# Designing an antibody against Burkholderia RelE

The target is RelE from Burkholderia, the toxin of a toxin–antitoxin addiction module. The site combines a strand near its N-terminus, two helical stretches and neighbouring loops. The binder is an antibody Fv, numbered sequentially along each chain.

Target sequence: MAIKSIRRKARFQKEYDGLTDELRGQVDDALRDLMSDPIPAGRRFHSLNGFKNPKIYTIDVTSNKAYKISVEIDGTCATLRRVATHREIDRAP

Starting design: VH: QVQLQQSGPELVRPGVSVKISCKGSGYTFSNSALHWVKQSHAESLEWIGVIFTKNGNTNYNQKFKDKATMTVDISSSTAYLELARLTSEDSAIYYCARDNIVYMSLEYWGQGTLVTVSS VL: DIVMTQTPKFLLVSAGDKVTITCKASQSIEASITWYQQKPGQSPKLLIYYASKRNTGVPDRFTGSGYGTDFTFTISTVQAEDLAVYFCQQTLEYPLTFGGGTKVEIK

Predicted structure:
């Protein structure tokens, strides 16, 4: 089922606002793909082990895989948690 | 520099179909979301739906699911709205608009296409 | 579908007056409300998004506030060029839905 709504945590908001214009554009492209059905395979959308309440997913932002978005999914609602380097997301999603 | 250029006004008879266009420039058309909005009078805006240009996926307002068909042609950077079996209730200005997906706000709007249905 | 109830339908004001427009959502939309201005003969123009963020180039006299279900859009000192119809829109979930609009006229 495709995503129909987007909510945002304060940390995502702050991190997104701190990005360059180019990176914000790439985040926007990734979010459009997140709302697609199916999500393109190149985005490597998947759940993270060890996170169940809530489940946390990641989606790649940049083609070099340097940036990711972490997101919670509940039904058709996506809650954007963070946008940061893959290292930062892997350490603290 | 982002521009959405729509096709010109249409004067049509009831019962026919019309297909209007929206050409995007000044941004990467192939990875965007384009919305269509109906304005039947000065104080009435209705969301028809959104089309994701990368793969042609759509999300329609249920009210318009049997009336409207949204498509894209990536090669010409153009989105289309087809309105079927027109009645006087379909007379309106139709806008295309590009969103800011993070906030789902309609940031850039085309100039509008007037569709007039009369006998 | 989320219903947006916008009031008032019409305002007749003098230049320099404060204009206040409200929208009420039928369920919580958090801060996911957007405000548009449509001047005569023009396309809608994005003014405020995410309840209170001004779009680029929008003058400071235009402000928005609210959270949950009750939202306010304000023009602090209205000017002649602000003659327009103003619309709110919930931008939380599809289908996106608009308020019924507020026509603002200047005496």
């Amino acid at each position: 089922m495709a995503i129909k709504s987007i909510r945002r945590k304060a940390r995502f908001q702050k991190e997104y606002d701190g990005l360059t214009d180019e990176l914000r554009g790439q985040v926007d492209d990734a979010l459009r793909d997140l709302m697609s059905d199916p999500i393109p395979a190149g985005r490597r959308f998947h759940s993270l082990n060890g996170f169940k309440n809530p489940k946390i997913y990641t989606i790649d932002v940049t083609s070099n895989k340097a940036y990711k978005i972490s997101v919670e999914i509940d039904g058709t609602c996506a809650t954007l948690r963070r946008v940061a380097t893959h290292r930062e997301i892997d350490r603290a999603p | 520099q982002v521009q959405l250029q729509q096709s010109g006004p249409e004067l049509v008879r009831p019962g026919v179909s019309v297909k209007i266009s929206c050409k995007g420039s000044g941004y990467t058309f192939s990875n965007s979301a384009l919305h269509w909005v109906k304005q039947s009078h000065a104080e009435s805006l209705e969301w028809i739906g959104v089309i994701f240009t990368k793969n042609g996926n759509t999300n329609y307002n249920q009210k318009f699911k049997d009336k409207a068909t949204m498509t894209v042609d990536i090669s010409s950077s153009t989105a289309y709205l087809e309105l079927a079996r027109l009645t006087s209730e379909d007379s309106a200005i139709y806008y295309c608009a590009r969103d800011n997906i993070v906030y789902m706000s309609l940031e850039y709007w085309g100039q509008g296409t007037l569709v007039t249905v009369s006998s | 579908d989320i219903v947006m109830t916008q009031t008032p339908k019409f305002l007749l004001v003098s230049a320099g007056d404060k204009v206040t427009i409200t929208c009420k959502a039928s369920q919580s939309i958090e801060a996911s409300i957007t405000w548009y201005q449509q001047k005569p003969g023009q396309s809608p123009k994005l003014l405020i998004y995410y309840a209170s963020k001004r779009n680029t180039g929008v003058p400071d006299r235009f402000t928005g506030s609210g959270y949950g279900t009750d939202f306010t859009f304000t023009i602090s000192t209205v000017q002649a060029e602000d003659l327009a119809v103003y619309f709110c829109q919930q931008t939380l979930e599809y289908p996106l839905t608009f308020g019924g609009g507020t026509k603002v006229e200047i005496k």

The structures and outcomes below are computed by a structural model, and none has been checked by measurement. Each step is compared with the baseline, the best design up to that point. Binder residues carry a heavy-chain or light-chain label; all others belong to the target.

## Around the target's strand

Step 1. Light-chain K53 in CDR-L2 forms a salt bridge with target D17. Light-chain Y94 in CDR-L3 lies against K4 and M35 and shares a backbone hydrogen bond with K4. What does light-chain K53R+Y94F do?

Result: The pair outperforms the start in silico and becomes the baseline. The arginine keeps the salt bridge and adds a hydrogen bond to Q13, while phenylalanine preserves the tyrosine's contacts. Arginine's extra hydrogen-bond donors may help, but neither change is tested alone.

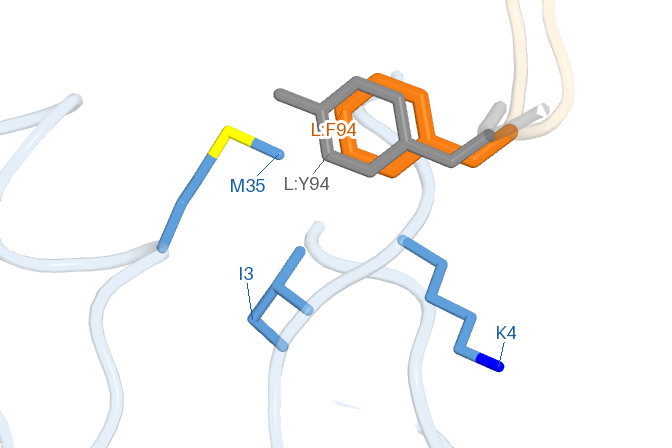
Light-chain Y94F beside target I3, K4 and M35, with the old side chain gray, the new one orange and target residues blue. Dashes in these pictures mark polar contacts in a single prediction; the text counts only contacts that most of the models share.

Step 2. Heavy-chain N57 in CDR-H2 hydrogen-bonds to the backbone of target D37. Light-chain L92 rests against R7 and pairs its backbone with that of I6. How does heavy-chain N57G + light-chain L92R fare?

Result: It is predicted to impair binding greatly. Glycine makes no lasting contact, and the arginine loses the I6 bond while placing a positive charge beside R7. Either change could be responsible.

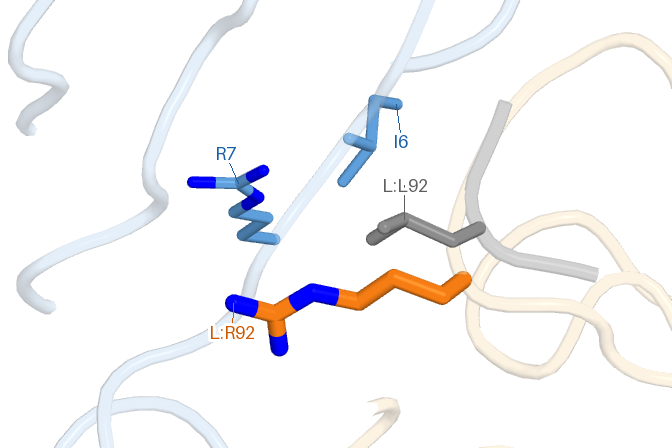
Light-chain L92R beside target I6 and R7.

Step 3. Heavy-chain M104 in CDR-H3 only grazes target S5, I6 and M35. What follows from M104V?

Result: A large predicted loss. Valine merely brushes R8, and light-chain E30 loses its salt bridge with R7. The long, flexible methionine may fill space that a short, branched side chain cannot.

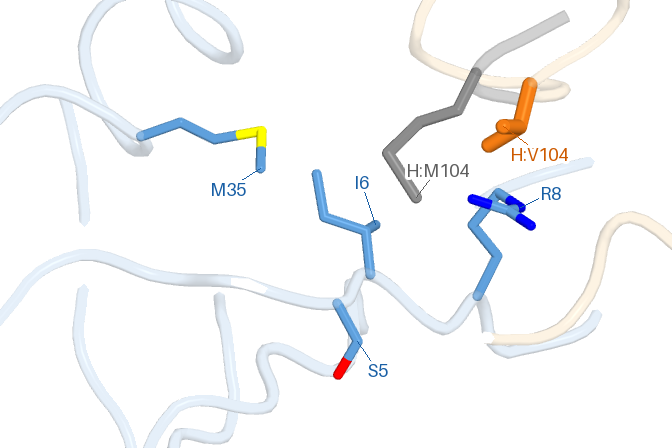
Heavy-chain M104V with target S5, I6, R8 and M35.

Step 4. Light-chain E93 lies against target S5. How does E93I compare?

Result: It underperforms by a wide margin in silico. Isoleucine makes only glancing contact with S5 and R7, and the backbone bond between light-chain L92 and I6 disappears. A branched hydrophobic residue may disturb the loop's pairing with this polar, positively charged strand.

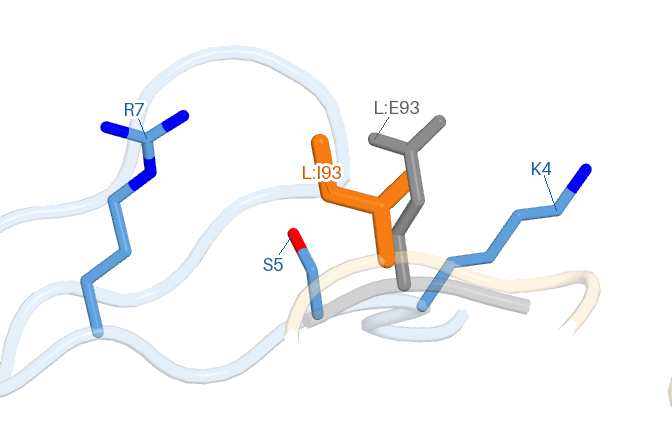
Light-chain E93I near target K4, S5 and R7.

## CDR-H2

Step 5. Heavy-chain T53 has no persistent contact with the target. What does T53A do?

Result: Predicted binding falls sharply. Alanine makes no contact either, so direct interactions do not explain this. Contacts with R7, R8 and Q13 shift elsewhere, which may mean that threonine supports the binder's shape.

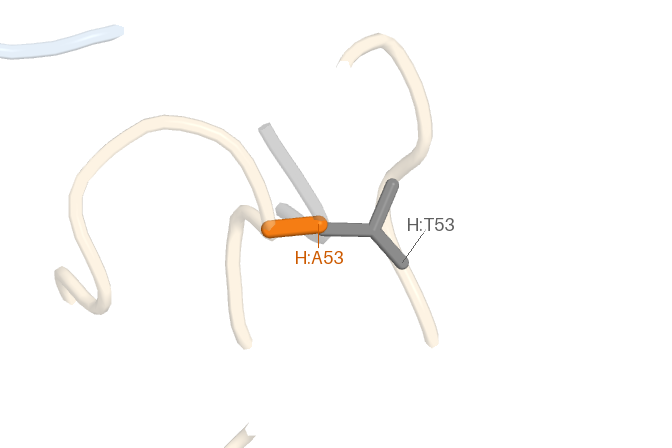
Heavy-chain T53A, with no target residue close enough to be drawn.

Step 6. Heavy-chain F52 sits against target M35. What happens with F52L?

Result: The model predicts a large loss. Leucine still reaches M35, but the bonds from light-chain L92 to I6 and light-chain Y50 to Q13 vanish. The broad aromatic ring may help seat the whole binder.

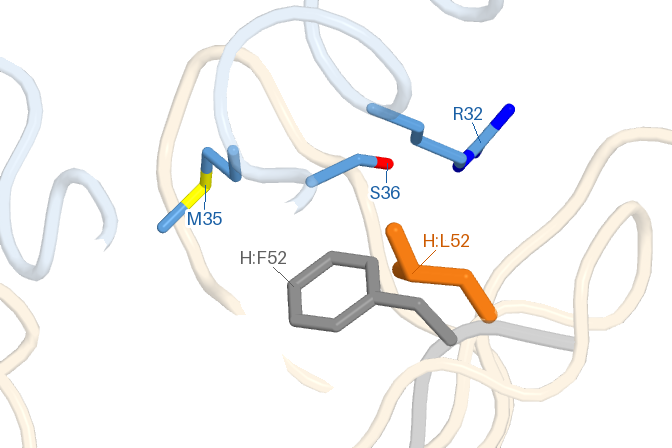
Heavy-chain F52L near target R32, M35 and S36.

## The acidic helix and the strand

Step 7. Heavy-chain N31 in CDR-H1 touches target D29. Light-chain F94 contacts K4 and M35 and bonds to the K4 backbone. How does heavy-chain N31D + light-chain F94L perform?

Result: It heavily underperforms the baseline in silico. Aspartate puts a negative charge near D29, while leucine still touches K4 but gives up M35 and the backbone bond. Repulsion and poorer packing are both plausible causes.

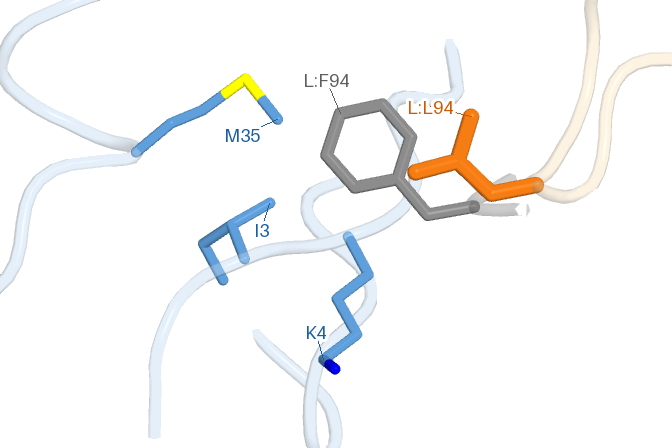
Light-chain F94L with target I3, K4 and M35.

Step 8. Heavy-chain I101 in CDR-H3 nestles against target D28, L31, R32 and M35. What is the effect of I101D?

Result: A severe predicted loss. Aspartate gains a salt bridge with R32 but leaves L31 and M35 and sits near the like-charged D28. The new charge pair apparently cannot make up for that repulsion and the lost hydrophobic contact.

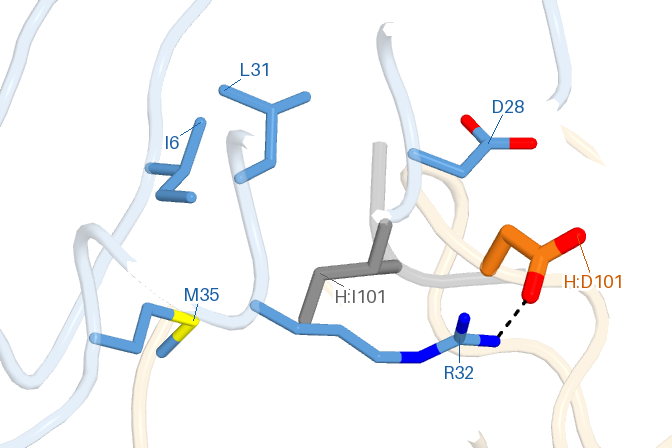
Heavy-chain I101D among target I6, D28, L31, R32 and M35.

Step 9. Heavy-chain N31 touches target D29, and light-chain L92 contacts R7 and bonds to the I6 backbone. What about heavy-chain N31D + light-chain L92F?

Result: This pair is predicted to impair binding substantially. The aspartate gains a backbone hydrogen bond to R32 but again lies near D29. Phenylalanine keeps the R7 contact and, like arginine in step 2, loses the I6 bond. Both liabilities recur, though neither is isolated.

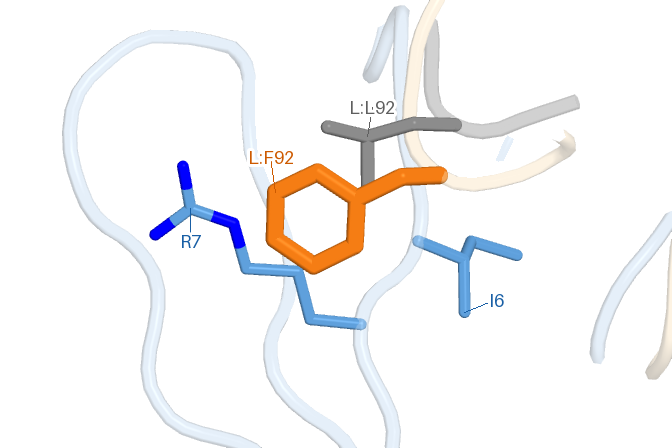
Light-chain L92F beside target I6 and R7.

## CDR-H1 and target R32

Step 10. Heavy-chain A33 makes only faint contact with target R32. How does A33S fare?

Result: It is predicted to improve binding and joins the baseline. Serine forms a hydrogen bond with R32, with no other contacts altered. Its hydroxyl probably gives the arginine a partner while adding little bulk.

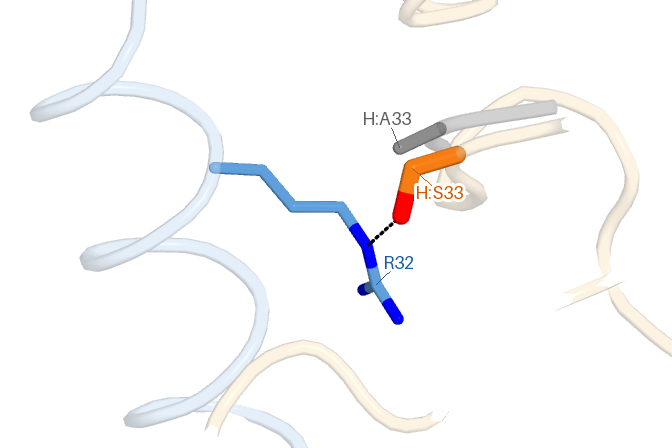
Heavy-chain A33S beside target R32.

Step 11. Heavy-chain S33 now hydrogen-bonds to target R32. What does S33P bring?

Result: A large predicted loss. Proline rests against R32 without the hydrogen bond, and heavy-chain N31 loses contact with D29. Besides lacking a hydroxyl, proline restricts the backbone and may distort the loop.

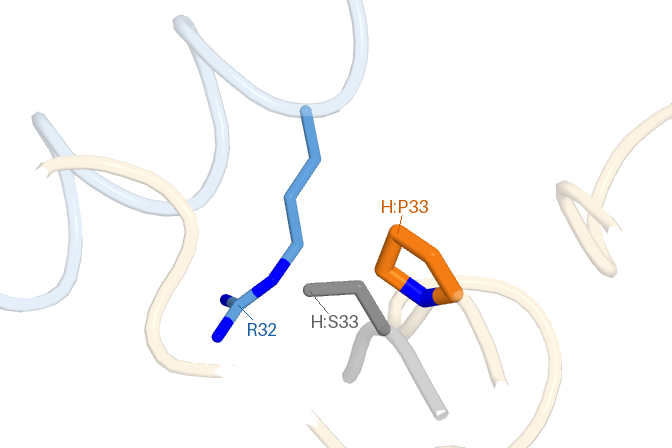
Heavy-chain S33P beside target R32.

## Around target R7 and R8

Step 12. Heavy-chain M104 brushes target I6, and light-chain S32 in CDR-L1 hydrogen-bonds to R8. How does heavy-chain M104I + light-chain S32Q compare?

Result: It underperforms badly in silico. Isoleucine has no stable target contact, and glutamine only skims R8. Glutamine may be too long for serine's bond, while isoleucine repeats the branching tried in step 3; their effects cannot be separated.

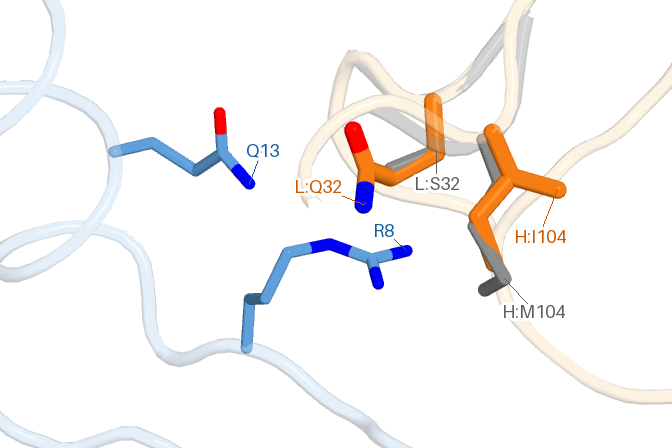
Light-chain S32Q and heavy-chain M104I with target R8 and Q13, the old binder superimposed on the new pose.

Step 13. Heavy-chain V102 touches target R8, Y16 and L31, and its backbone hydrogen-bonds to R8. What happens with V102E?

Result: Predicted binding drops steeply. Glutamate keeps the backbone bond and the Y16 contact and adds a hydrogen bond to Q13, but it loses L31 and approaches the negative D17. This partly hydrophobic spot seems poorly suited to an acid.

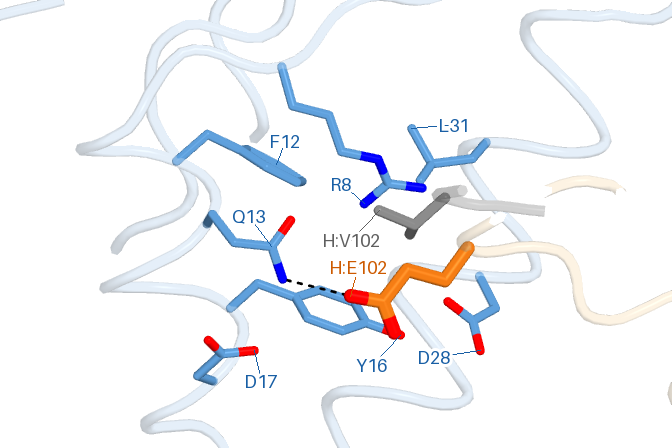
Heavy-chain V102E with nearby target residues including R8, Q13, Y16, D17 and L31.

Step 14. Light-chain E30 lies along target R7 and forms a salt bridge with it. What does E30D do?

Result: Predicted binding is essentially unchanged, and the baseline keeps glutamate. The shorter aspartate packs less against R7 but retains the salt bridge, suggesting that charge matters more than length here.

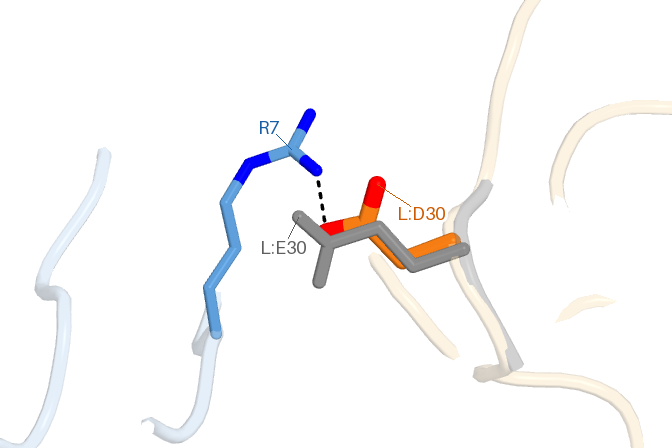
Light-chain E30D beside target R7.

## CDR-H3 and CDR-H2

Step 15. Heavy-chain D99 lightly touches target R32, and heavy-chain Y103 leans on R8. How does heavy-chain D99A+Y103F perform?

Result: The pair underperforms in silico. Alanine makes no lasting contact, phenylalanine trades R8 for Q13, and heavy-chain S33 loses its bond to R32. The cost could arise at either arginine.

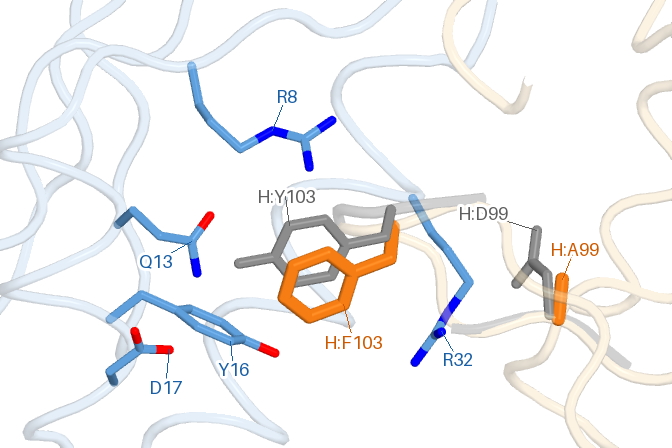
Heavy-chain D99A and Y103F with target R8, Q13, Y16, D17 and R32.

Step 16. Heavy-chain N57 hydrogen-bonds to the backbone of target D37. What follows from N57S?

Result: A predicted gain, and the change enters the baseline. Serine keeps the D37 bond and also settles against S36. A shorter polar side chain may fit this loop more closely while still supplying the bond that glycine lacked.

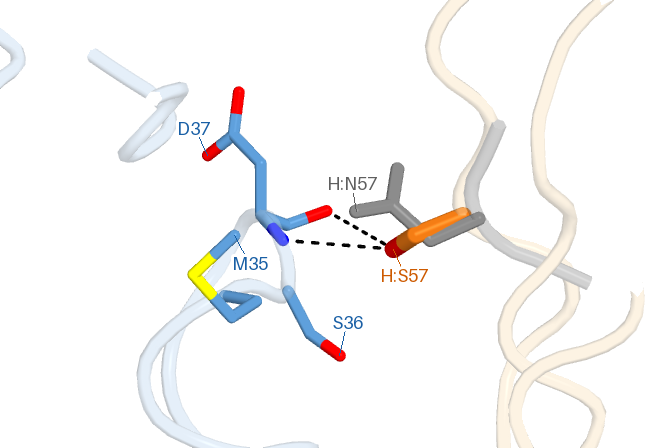
Heavy-chain N57S near target M35, S36 and D37.

Step 17. Heavy-chain D99 still only grazes target R32. What is the effect of D99I?

Result: It is predicted to impair binding. Isoleucine makes no persistent contact, and the bond from heavy-chain S33 to R32 is lost, as in step 15. The aspartate's charge may help hold R32 in position for that bond.

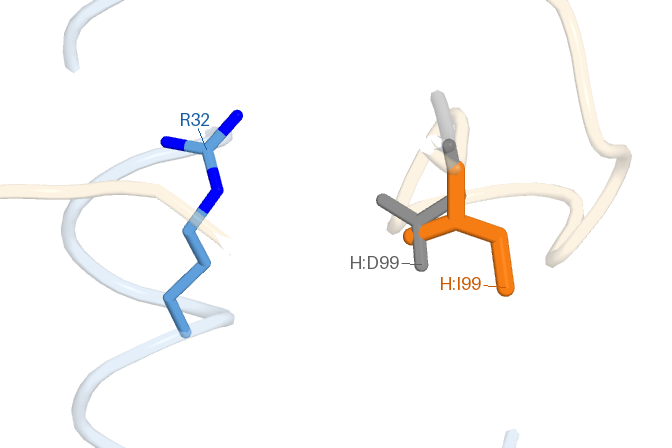
Heavy-chain D99I near target R32.

Step 18. Heavy-chain Y103 rests against target R8. How does Y103R fare?

Result: The predicted loss is large. The new arginine scarcely reaches R8, and several other heavy-chain contacts with R8, R32 and D33 disappear. An aromatic ring can lie against an arginine, whereas a second positive charge may be pushed away.

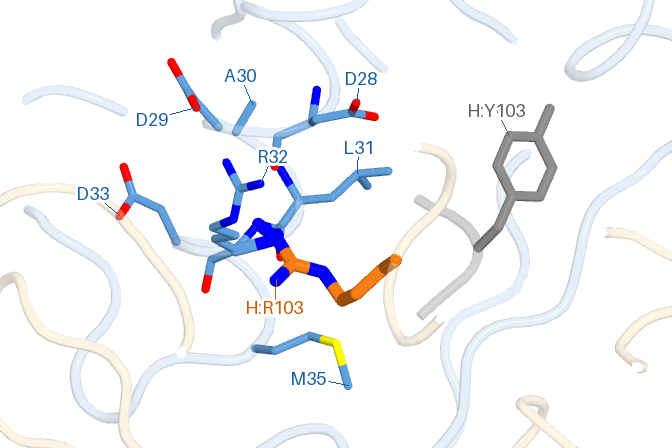
Heavy-chain Y103R with target residues including D28, D29, L31, R32, D33 and M35, the old binder superimposed on the new pose.

## The complete interface

The best design carries light-chain K53R+Y94F and heavy-chain A33S+N57S. It far outperforms the start in silico, and its interface is predicted with confidence.

Final design: VH: QVQLQQSGPELVRPGVSVKISCKGSGYTFSNSSLHWVKQSHAESLEWIGVIFTKNGSTNYNQKFKDKATMTVDISSSTAYLELARLTSEDSAIYYCARDNIVYMSLEYWGQGTLVTVSS VL: DIVMTQTPKFLLVSAGDKVTITCKASQSIEASITWYQQKPGQSPKLLIYYASRRNTGVPDRFTGSGYGTDFTFTISTVQAEDLAVYFCQQTLEFPLTFGGGTKVEIK

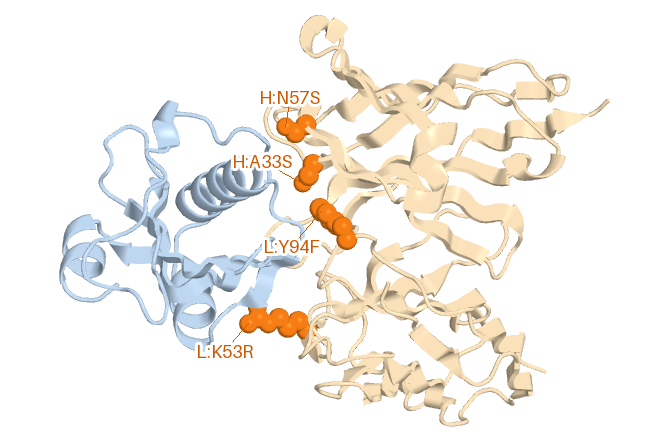
The whole final complex, with the target pale blue, the binder pale orange and the side chains that differ from the start as orange spheres.

## What this target wants

Along the target's strand, the predictions favor backbone pairing with K4 and I6, supplied by light-chain F94 and L92, with light-chain E93 retained between them. An aromatic ring at light-chain 94 also covers M35. Target R7 is suited by either acid at light-chain 30, and R8 by light-chain S32 and the ring of heavy-chain Y103. Light-chain R53 pairs with D17, although its benefit is seen only together with Y94F.

On the helices, the predictions favor hydrophobic side chains at heavy-chain 101 and 102, against L31 and Y16, and phenylalanine at heavy-chain 52, against M35. Small hydroxyl-bearing residues do well at heavy-chain 33, facing R32, and heavy-chain 57, facing S36 and D37. Heavy-chain T53, D99 and M104 are worth keeping even where direct contact is scant.

The predictions disfavor acids at heavy-chain 101 and 102, proline at heavy-chain 33 and arginine at heavy-chain 103. An acid facing D29 and a positive charge facing R7 also look unfavorable, though both are tested only alongside other changes. A new salt bridge or hydrogen bond is not expected to pay off when it sacrifices hydrophobic contact and brings like charges together.